# Side-chain edits in a minibinder against transcription elongation factor GreA

Target, bacterial GreA: MSRAFVREAEGGEGFEELPDRQISPHSNLVTLAGLAHMDEEIGTLRARLAEAQERDDRSDISRVSRDLRYWTHRRATAEVVPDPIDHRHVRFGSTVTFKREDGREQSYRIVGEDEADPAVGTISYVSPLAQALMGKEVGEVALLGHGEAEIISIR

Starting minibinder, 65 residues: MRRLSPRLAAALRALLELLLNGEISFEEARHEFYRLARHYPDFPDEEEIRRLYREFLREYERMRR

Backbone model:
């Protein structure tokens, strides 16, 4: 258990003392859908802030303001990467199907840090898994943390 | 008492698997956890999210050993 996770729990000690969410040091690469999602999130947060202010709900004001500062910063630094046209090599936005040593096949699309949801098959481009796949071609083997994976297709 | 939606539960299980395999970092897992928990419908408050995150970390530690 790491101390970083305990720090987030400390935000519950005082609603006006919520720390800013950490900003990733990596380039803020996003898909077109990711950019649209950011705009939607910001709009939602602005509406929630107005509602919290009308109720004078200081706890909600603090939480929503923290989140709005995060998304506003991410939107301002977003670098939109169009979907790849060339599928010879794994790159940002690629959907990669690979086969693990135990025979399981998995597919992941490589997306921005704020877009990753492994349940729907997306991973962040900064992840060790994405980095191991990046730049590779069909038929190449990627070295993962606990094994190998052969790239079957790139879309 | 609040139950996880099937989608959130699936997302968190997938996230845990990636973390256990070393295929995402701790910072990524924390970031994705909170983003997913805040995004899925019917999520009520930050204290419940923090409690869920502590359960997630306990599960990681249990399975890592």
């Amino acid at each position: 258990m790491s101390r970083a996770f305990v720090r987030e729990a400390e935000g519950g000690e005082g609603f006006e003392e919520l720390p800013d969410r950490q900003i990733s040091p990596h380039s803020n690469l996003v898909t077109l859908a990711g950019l649209a999602h950011m705009d939607e999130e910001i709009g939602t947060l602005r509406a929630r802030l107005a509602e919290a202010q009308e109720r004078d709900d200081r706890s909600d004001i603090s939480r929503v303001s923290r989140d709005l500062r995060y998304w506003t910063h991410r939107r301002a630094t977003a670098e939109v990467v169009p979907d790849p046209i060339d599928h010879r090599h794994v790159r940002f936005g690629s959907t990669v199907t690979f086969k693990r040593e135990d025979g399981r096949e998995q597919s992941y699309r490589i997306v921005g840090e704020d877009e990753a949801d492994p349940a729907v098959g997306t991973i962040s481009y900064v992840s060790p898994l994405a980095q191991a796949l990046m730049g590779k071609e069909v038929g190449e083997v990627a070295l993962l943390g606990h094994g190998e994976a052969e790239i079957i297709s790139i879309r | 008492m609040r139950r996880l939606s099937p989608r959130l539960a699936a997302a968190l299980r997938a996230l845990l698997e990636l973390l256990l395999n070393g295929e995402i970092s701790f910072e990524e897992a924390r970031h994705e956890f909170y983003r997913l928990a805040r995004h899925y419908p019917d999520f009520p408050d930050e204290e419940e999210i923090r409690r869920l995150y502590r359960e997630f970390l306990r599960e990681y530690e249990r399975m890592r050993r």

The site centred on an acidic stretch of GreA (E113, D114, E115, D117), the adjacent P118, and the segment V126 to L129. Target arginines R21, R66, R100 and R104 bordered it. The binder had three helices and approached mainly through the first two and their connecting loop.

All structures and outcomes below were computed, and no affinity was measured. Each step applied several edits to the best design so far, the incumbent, which was replaced only when the modelled interface improved. Edited residues are the binder's, and their contact partners are the target's.

## Helix 2 and the acidic stretch

Step 1 introduced L36N/R38H/R54V. L36 had rested against D117, R38 lay near the like charges of R21 and R66, and R54 had no steady partner. Predicted affinity was far lower. The variant could not be placed reliably, so no contacts were available to explain the loss.

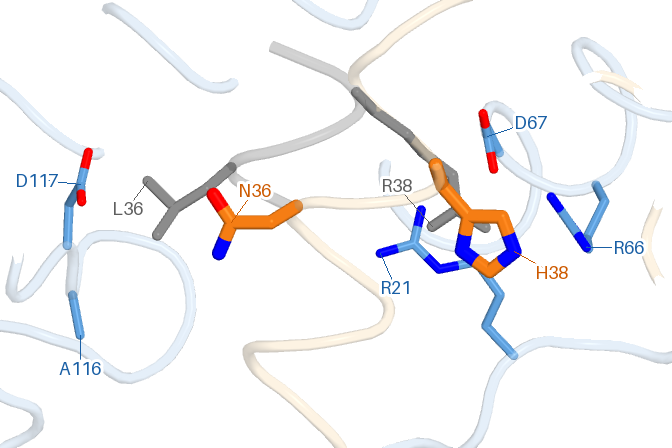
R38H and L36N near target R21, R66 and D117, with old side chains gray, new ones orange and target residues blue. Throughout, dashed lines are the polar contacts of just the one model drawn; the discussion ignores those that don't recur across predictions.

In step 2, I24V/R35H/Y53F, I24 had grazed S127 and P128, while Y53 had no partner. R35 had lain against D114 and E115 and hydrogen-bonded to the backbone of D114 and A116. The modelled interface deteriorated sharply, leaving no dependable pose. Histidine was plausibly too short to reproduce arginine's backbone bonds.

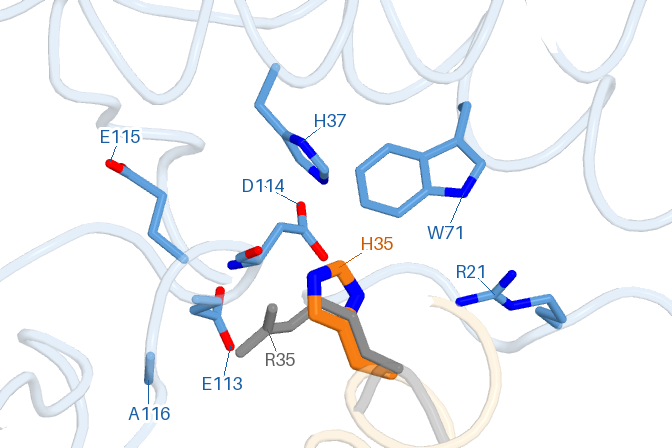
R35H, laid onto the earlier design's pose, near target D114, E115 and A116.

Step 3 made E28Q/D42G/Y53W. Only E28 had engaged the target, contacting V126 and S127 and bonding to the S127 backbone. The variant was predicted to bind better and became the incumbent. Q28 kept the packing but bonded to the V126 backbone instead. An amide can donate a hydrogen bond to a carbonyl, which may have suited this segment, although G42 and W53, still without partners, could have acted indirectly.

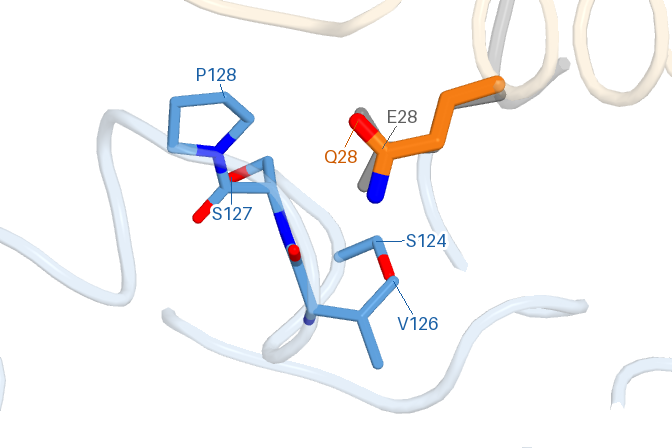
E28Q beside target V126, S127 and P128.

Step 4 tested L15Y/N21T/R38N. L15 had packed against P118, whereas N21 only brushed R100, G145 and H146, and R38 brushed D67. The set was predicted to be severely damaging. No reliable pose emerged; tyrosine may have been too bulky for the space beside the target proline.

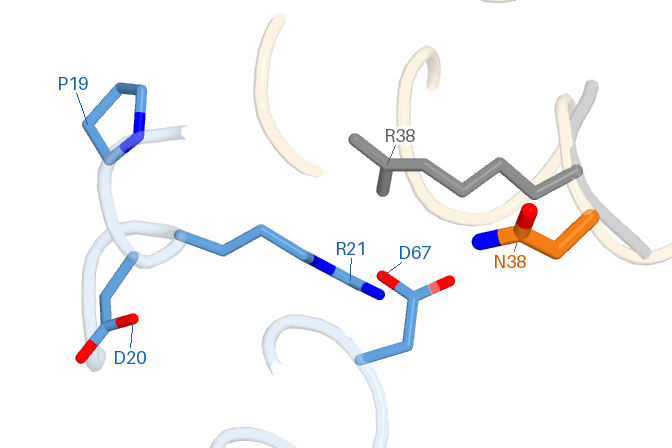
R38N near target R21 and D67.

Step 5, Y34F/R35G/R54Q, altered two residues without partners along with R35, which had contacted W71, D114 and E115 and bonded to the target backbone. Predicted affinity was lower. G35 kept none of these contacts, a likely cause, and glycine may also have loosened helix 2.

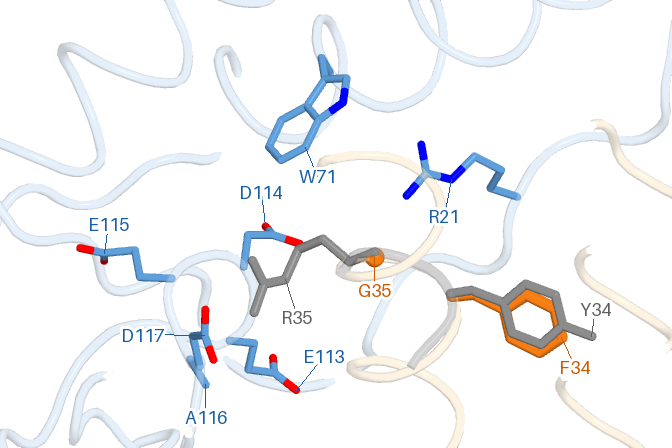
R35G and Y34F near target W71, D114 and A116.

For step 6, R38Y/E46D, the old contacts were R38's light touch on D67 and E46's packing against R63. The pair was expected to hurt. Y38 packed against and hydrogen-bonded to R66, but D46 merely grazed target L18, and binder Y40 lost its bond to D117. The losses apparently outweighed the gain.

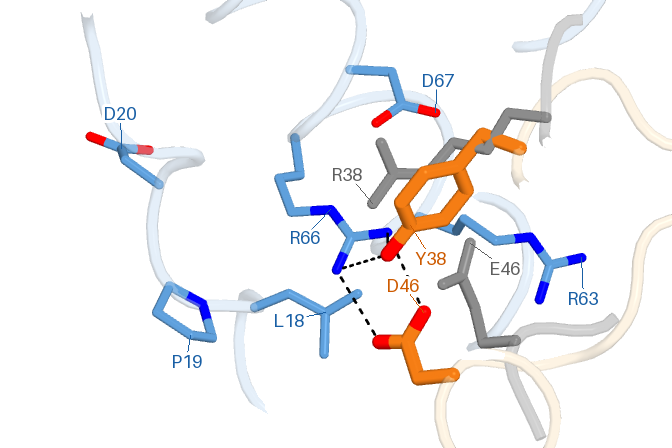
R38Y and E46D near target L18, R63, R66 and D67.

## The binder's loops and the bordering arginines

Step 7 combined N21D/E23D/H31F. N21 had lain loosely by R100 and H146, and H31 by Y70, E113 and D114. E23 had formed a salt bridge with R100 and held L129 through packing and a backbone-to-backbone hydrogen bond. The modelled interface improved, and all three edits were carried forward. D21 gained a salt bridge with R104, D23 preserved the glutamate's contacts, and F31 packed against E113. Elsewhere, binder R38 settled against R21 and E46 paired with R66. Better charge matching with the target arginines probably contributed.

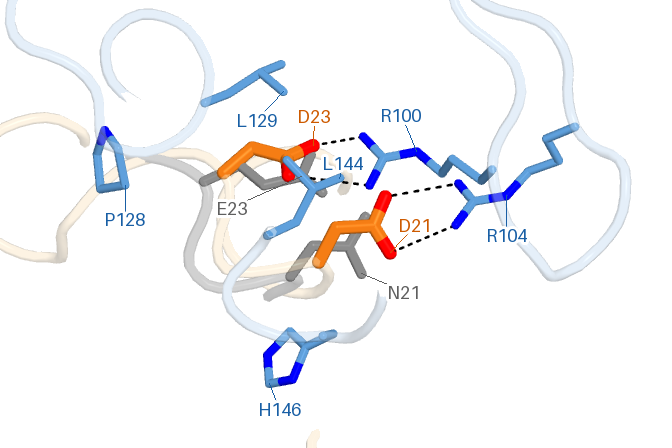
E23D and N21D near target R100, R104, L129 and H146.

Step 8, D23E/R35L/Y40N, changed the residues that held R100 and L129 (D23), the backbone of E113, D114 and A116 (R35), and D117 (Y40). The variant was predicted to bind far worse and had no well-defined pose. Because glutamate had served at position 23 earlier, removing hydrogen-bond donors from the acidic stretch was a plausible part of the cause.

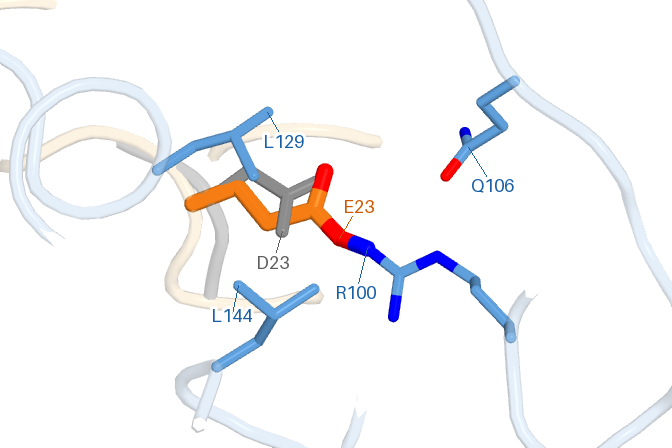
D23E near target R100, Q106 and L129.

In step 9, S25T/F43I, S25 had just reached P128, and F43 had rested on R48 and V64. Predicted affinity was higher, making this the incumbent. T25 packed against P128, I43 had no steady partner, and binder E17 gained a salt bridge with R104. Threonine's extra methyl group may have fitted the proline ring, while the F43 contacts appeared dispensable.

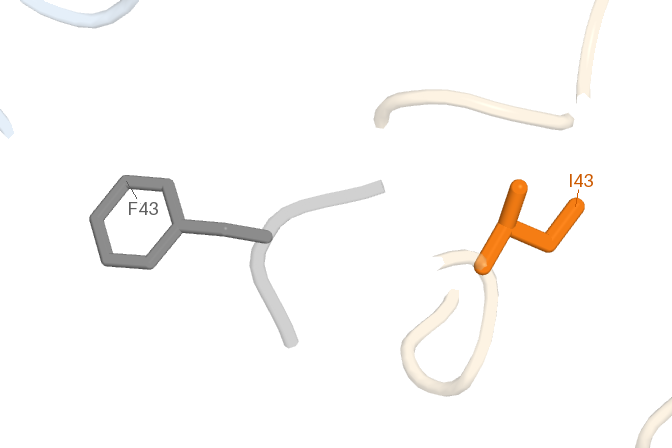
F43I, with the old binder laid onto the new pose and no target residue close enough to draw.

Step 10 introduced R38Y/H39R/P44D. R38 had lain against R21 and near R66, H39 had skimmed H37, and P44 had no partner. The modelled interface deteriorated. Y38 contacted both arginines and bonded to R66, R39 paired with D117, the D44 backbone bonded to R63, and binder A14 reached A119, but E17 lost R104. With so much gained, the contacts did not readily explain the result.

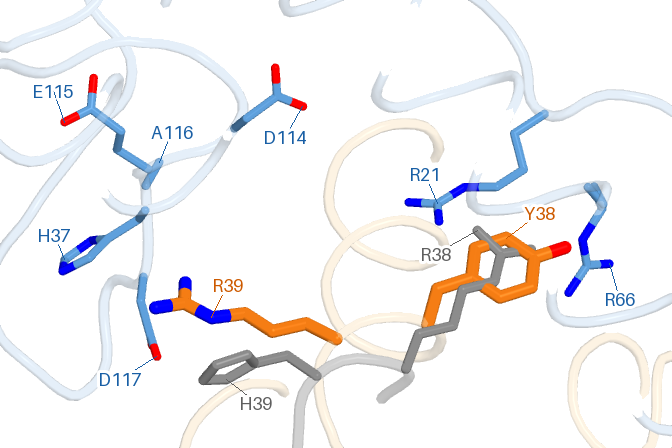
R38Y and H39R near target R21, H37, R66 and D117.

Step 11 made T25Q/Q28L/E46Y, where T25 had touched P128, Q28 had bonded to the V126 backbone, and E46 had paired with R66. These edits were expected to hurt greatly. Q25 and L28 kept their packing, but the hydrogen bond and salt bridge disappeared, and Y46 lay against target E8 and L18. The pose shifted, adding contacts with R100 and H146 while binder L15 left P118. The lost polar contacts may have held the binder in register.

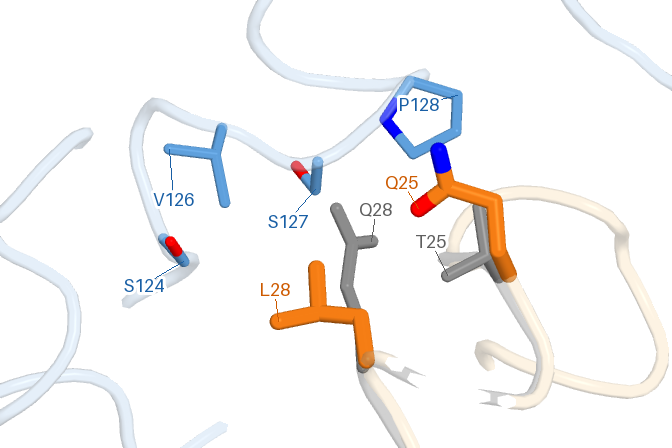
Q28L and T25Q beside target V126, S127 and P128.

## Helices 1 and 2 and the turn between them

In step 12, A11V/D21N/R35I, A11 had lightly touched D117 to A119, D21 had engaged R104 and H146, and R35 had bonded to the D114 and A116 backbone. Predicted affinity was much lower. V11 stayed peripheral, N21 made only glancing contacts, and I35 packed against Y70 and W71. Binder R7 gained D117 and E32 gained A116, which seemingly could not replace the lost salt bridge and backbone bonds.

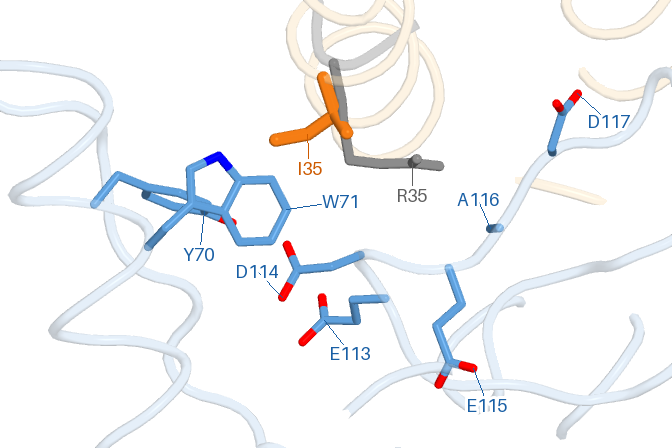
R35I near target Y70, W71, D114 and A116.

Step 13 tested L20F/D23T/R38P. L20 had brushed H146, D23 had held R100 and L129, and R38 had leaned on R21. The combination was predicted to be highly damaging, and no trustworthy pose was found. Threonine removed the charge facing R100, and proline probably distorted helix 2.

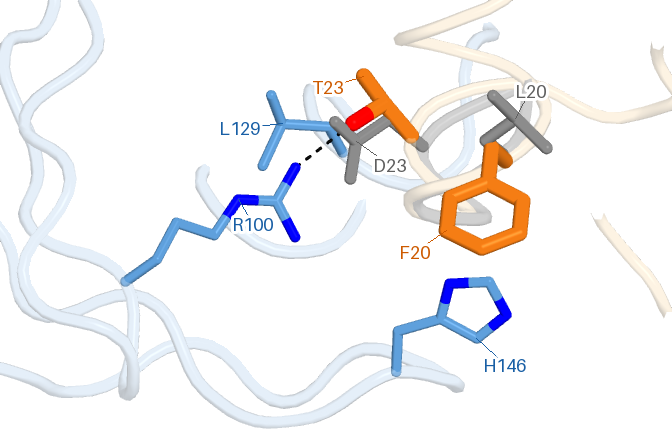
D23T and L20F near target R100, L129 and H146.

Step 14, A11L/D23G, replaced the alanine loosely adjoining P118 and the aspartate paired with R100. The modelled interface deteriorated greatly. The binder adopted a different pose, with L11 out of steady contact and G23 only grazing I123, S127 and L129. This suggested that an acidic residue 23 helped anchor the turn.

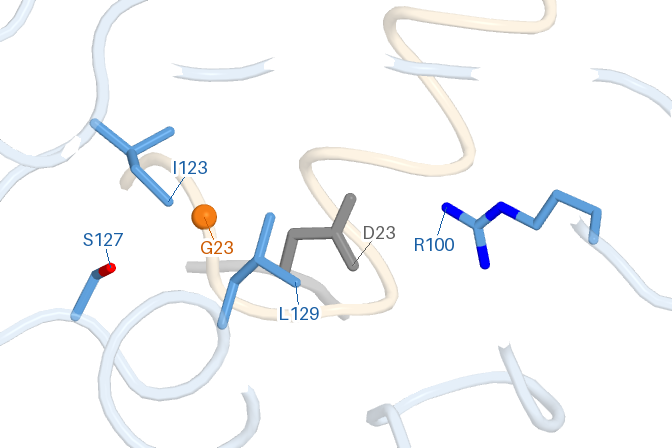
D23G near target R100, I123, S127 and L129.

Step 15 combined E32D/R35I/H39R. E32 had skimmed A116, P118 and S124, H39 had skimmed H37, and R35 had made its backbone bonds to D114 and A116. The variant was predicted to bind worse. D32 remained marginal, I35 lay against W71, and R39 bonded to the D114 backbone and paired with D117. Binder F33 and W53 reached target L18, while binder R38 left R21. R39 may have partly substituted for the missing R35.

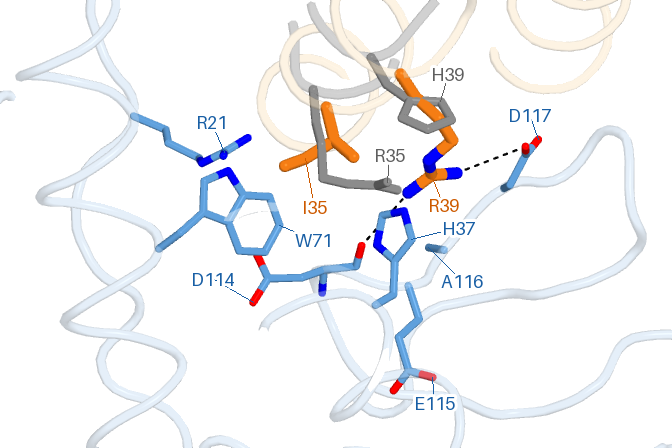
R35I and H39R near target W71, D114 and D117.

Step 16 made L20A/E32D/M63A. L20 had only brushed H146, E32 had lain loosely near A116, and M63 had no partner. The edits were predicted to be tolerated, with essentially no change, and the incumbent stayed. The new residues were similarly peripheral, which probably explained the tolerance, although binder E17 lost its bridge to R104 and Q28 its packing against S127.

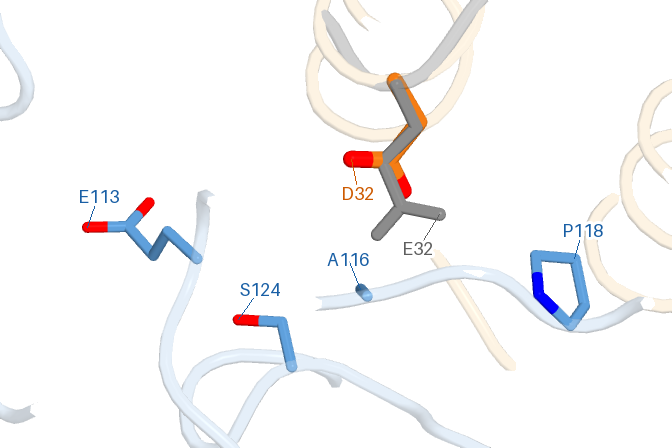
E32D near target E113, A116, P118 and S124.

Step 17, D23E/T25S/Q28D, edited the residues facing R100 and L129, P128, and V126 and S127, respectively. Predicted affinity fell steeply. In a different pose, E23 bonded to Q106, S25 met G145 and H146, and D28 contacted P128 and bonded to the L129 backbone. Changing these neighbours together apparently disrupted the fit of the turn.

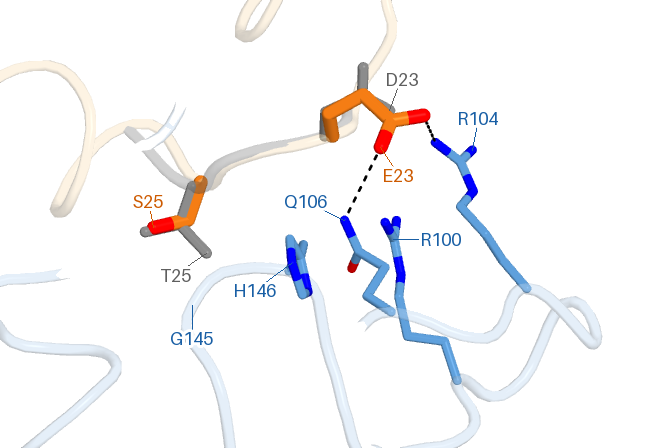
D23E and T25S, with the old binder laid onto the new pose, near target R100, Q106, G145 and H146.

In step 18, L15Q/L20I/D23E, L15 had rested on P118, L20 had grazed H146, and D23 had held R100 and L129. The variant was predicted to bind much worse. Each new residue kept those partners, but the pose shifted. Binder E17 and D21 lost R104 and binder L18 lost Y108, while R30 gained Q22 and F31 gained Y70 and D114. A polar residue against the proline, the longer acid in the turn, or both may have displaced helix 1.

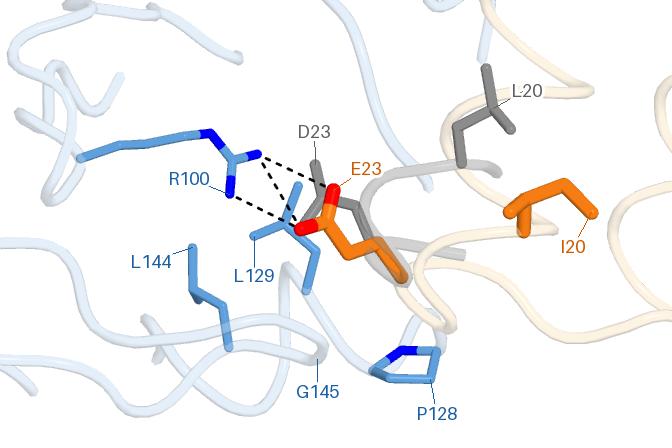
D23E and L20I near target R100, P128 and L129.

## The interface as a whole

The best design was that of step 9, carrying N21D/E23D/S25T/E28Q/H31F/D42G/F43I/Y53W. Its interface was modelled with confidence, and its predicted affinity was far higher than that of the starting design.

Final sequence: MRRLSPRLAAALRALLELLLDGDITFEQARFEFYRLARHYPGIPDEEEIRRLWREFLREYERMRR

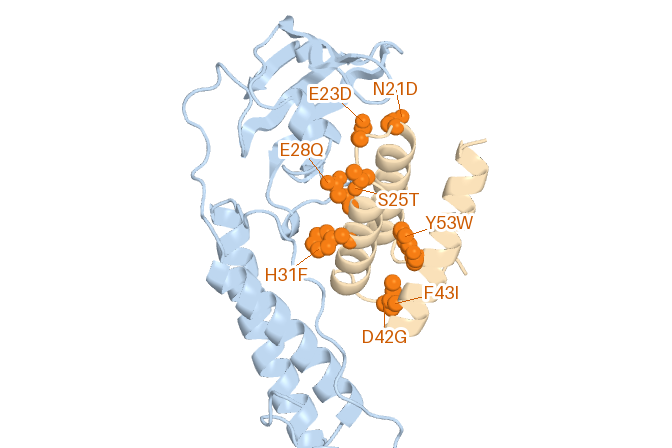
The final complex, with the target pale blue, the binder pale orange and side chains that differ from the start as orange spheres.

No edit was tested alone, so preferences at single positions remained inferences. On the binder's first helix and turn, the predictions favored nonpolar A14, L15 and L18 against target P118, and acids at 17, 21 and 23 facing target R104 and R100. Along target V126 to L129, they favored the backbone bond from D23, a compact T25 and an amide at 28. At the acidic stretch, they favored the long hydrogen-bond donor R35, supported by F31, L36 and Y40, while E46 paired with target R66.

Every variant that replaced binder L15, R35, R38, E46 or the acquired D23 was predicted to bind worse, even though R38 sat near like charges. Binder positions 20, 32 and 63 accepted smaller side chains. Overall, the predictions favored keeping the hydrogen bonds to the target backbone and the salt bridges to its arginines, and avoiding their exchange for hydrophobic packing or extra contacts at the rim.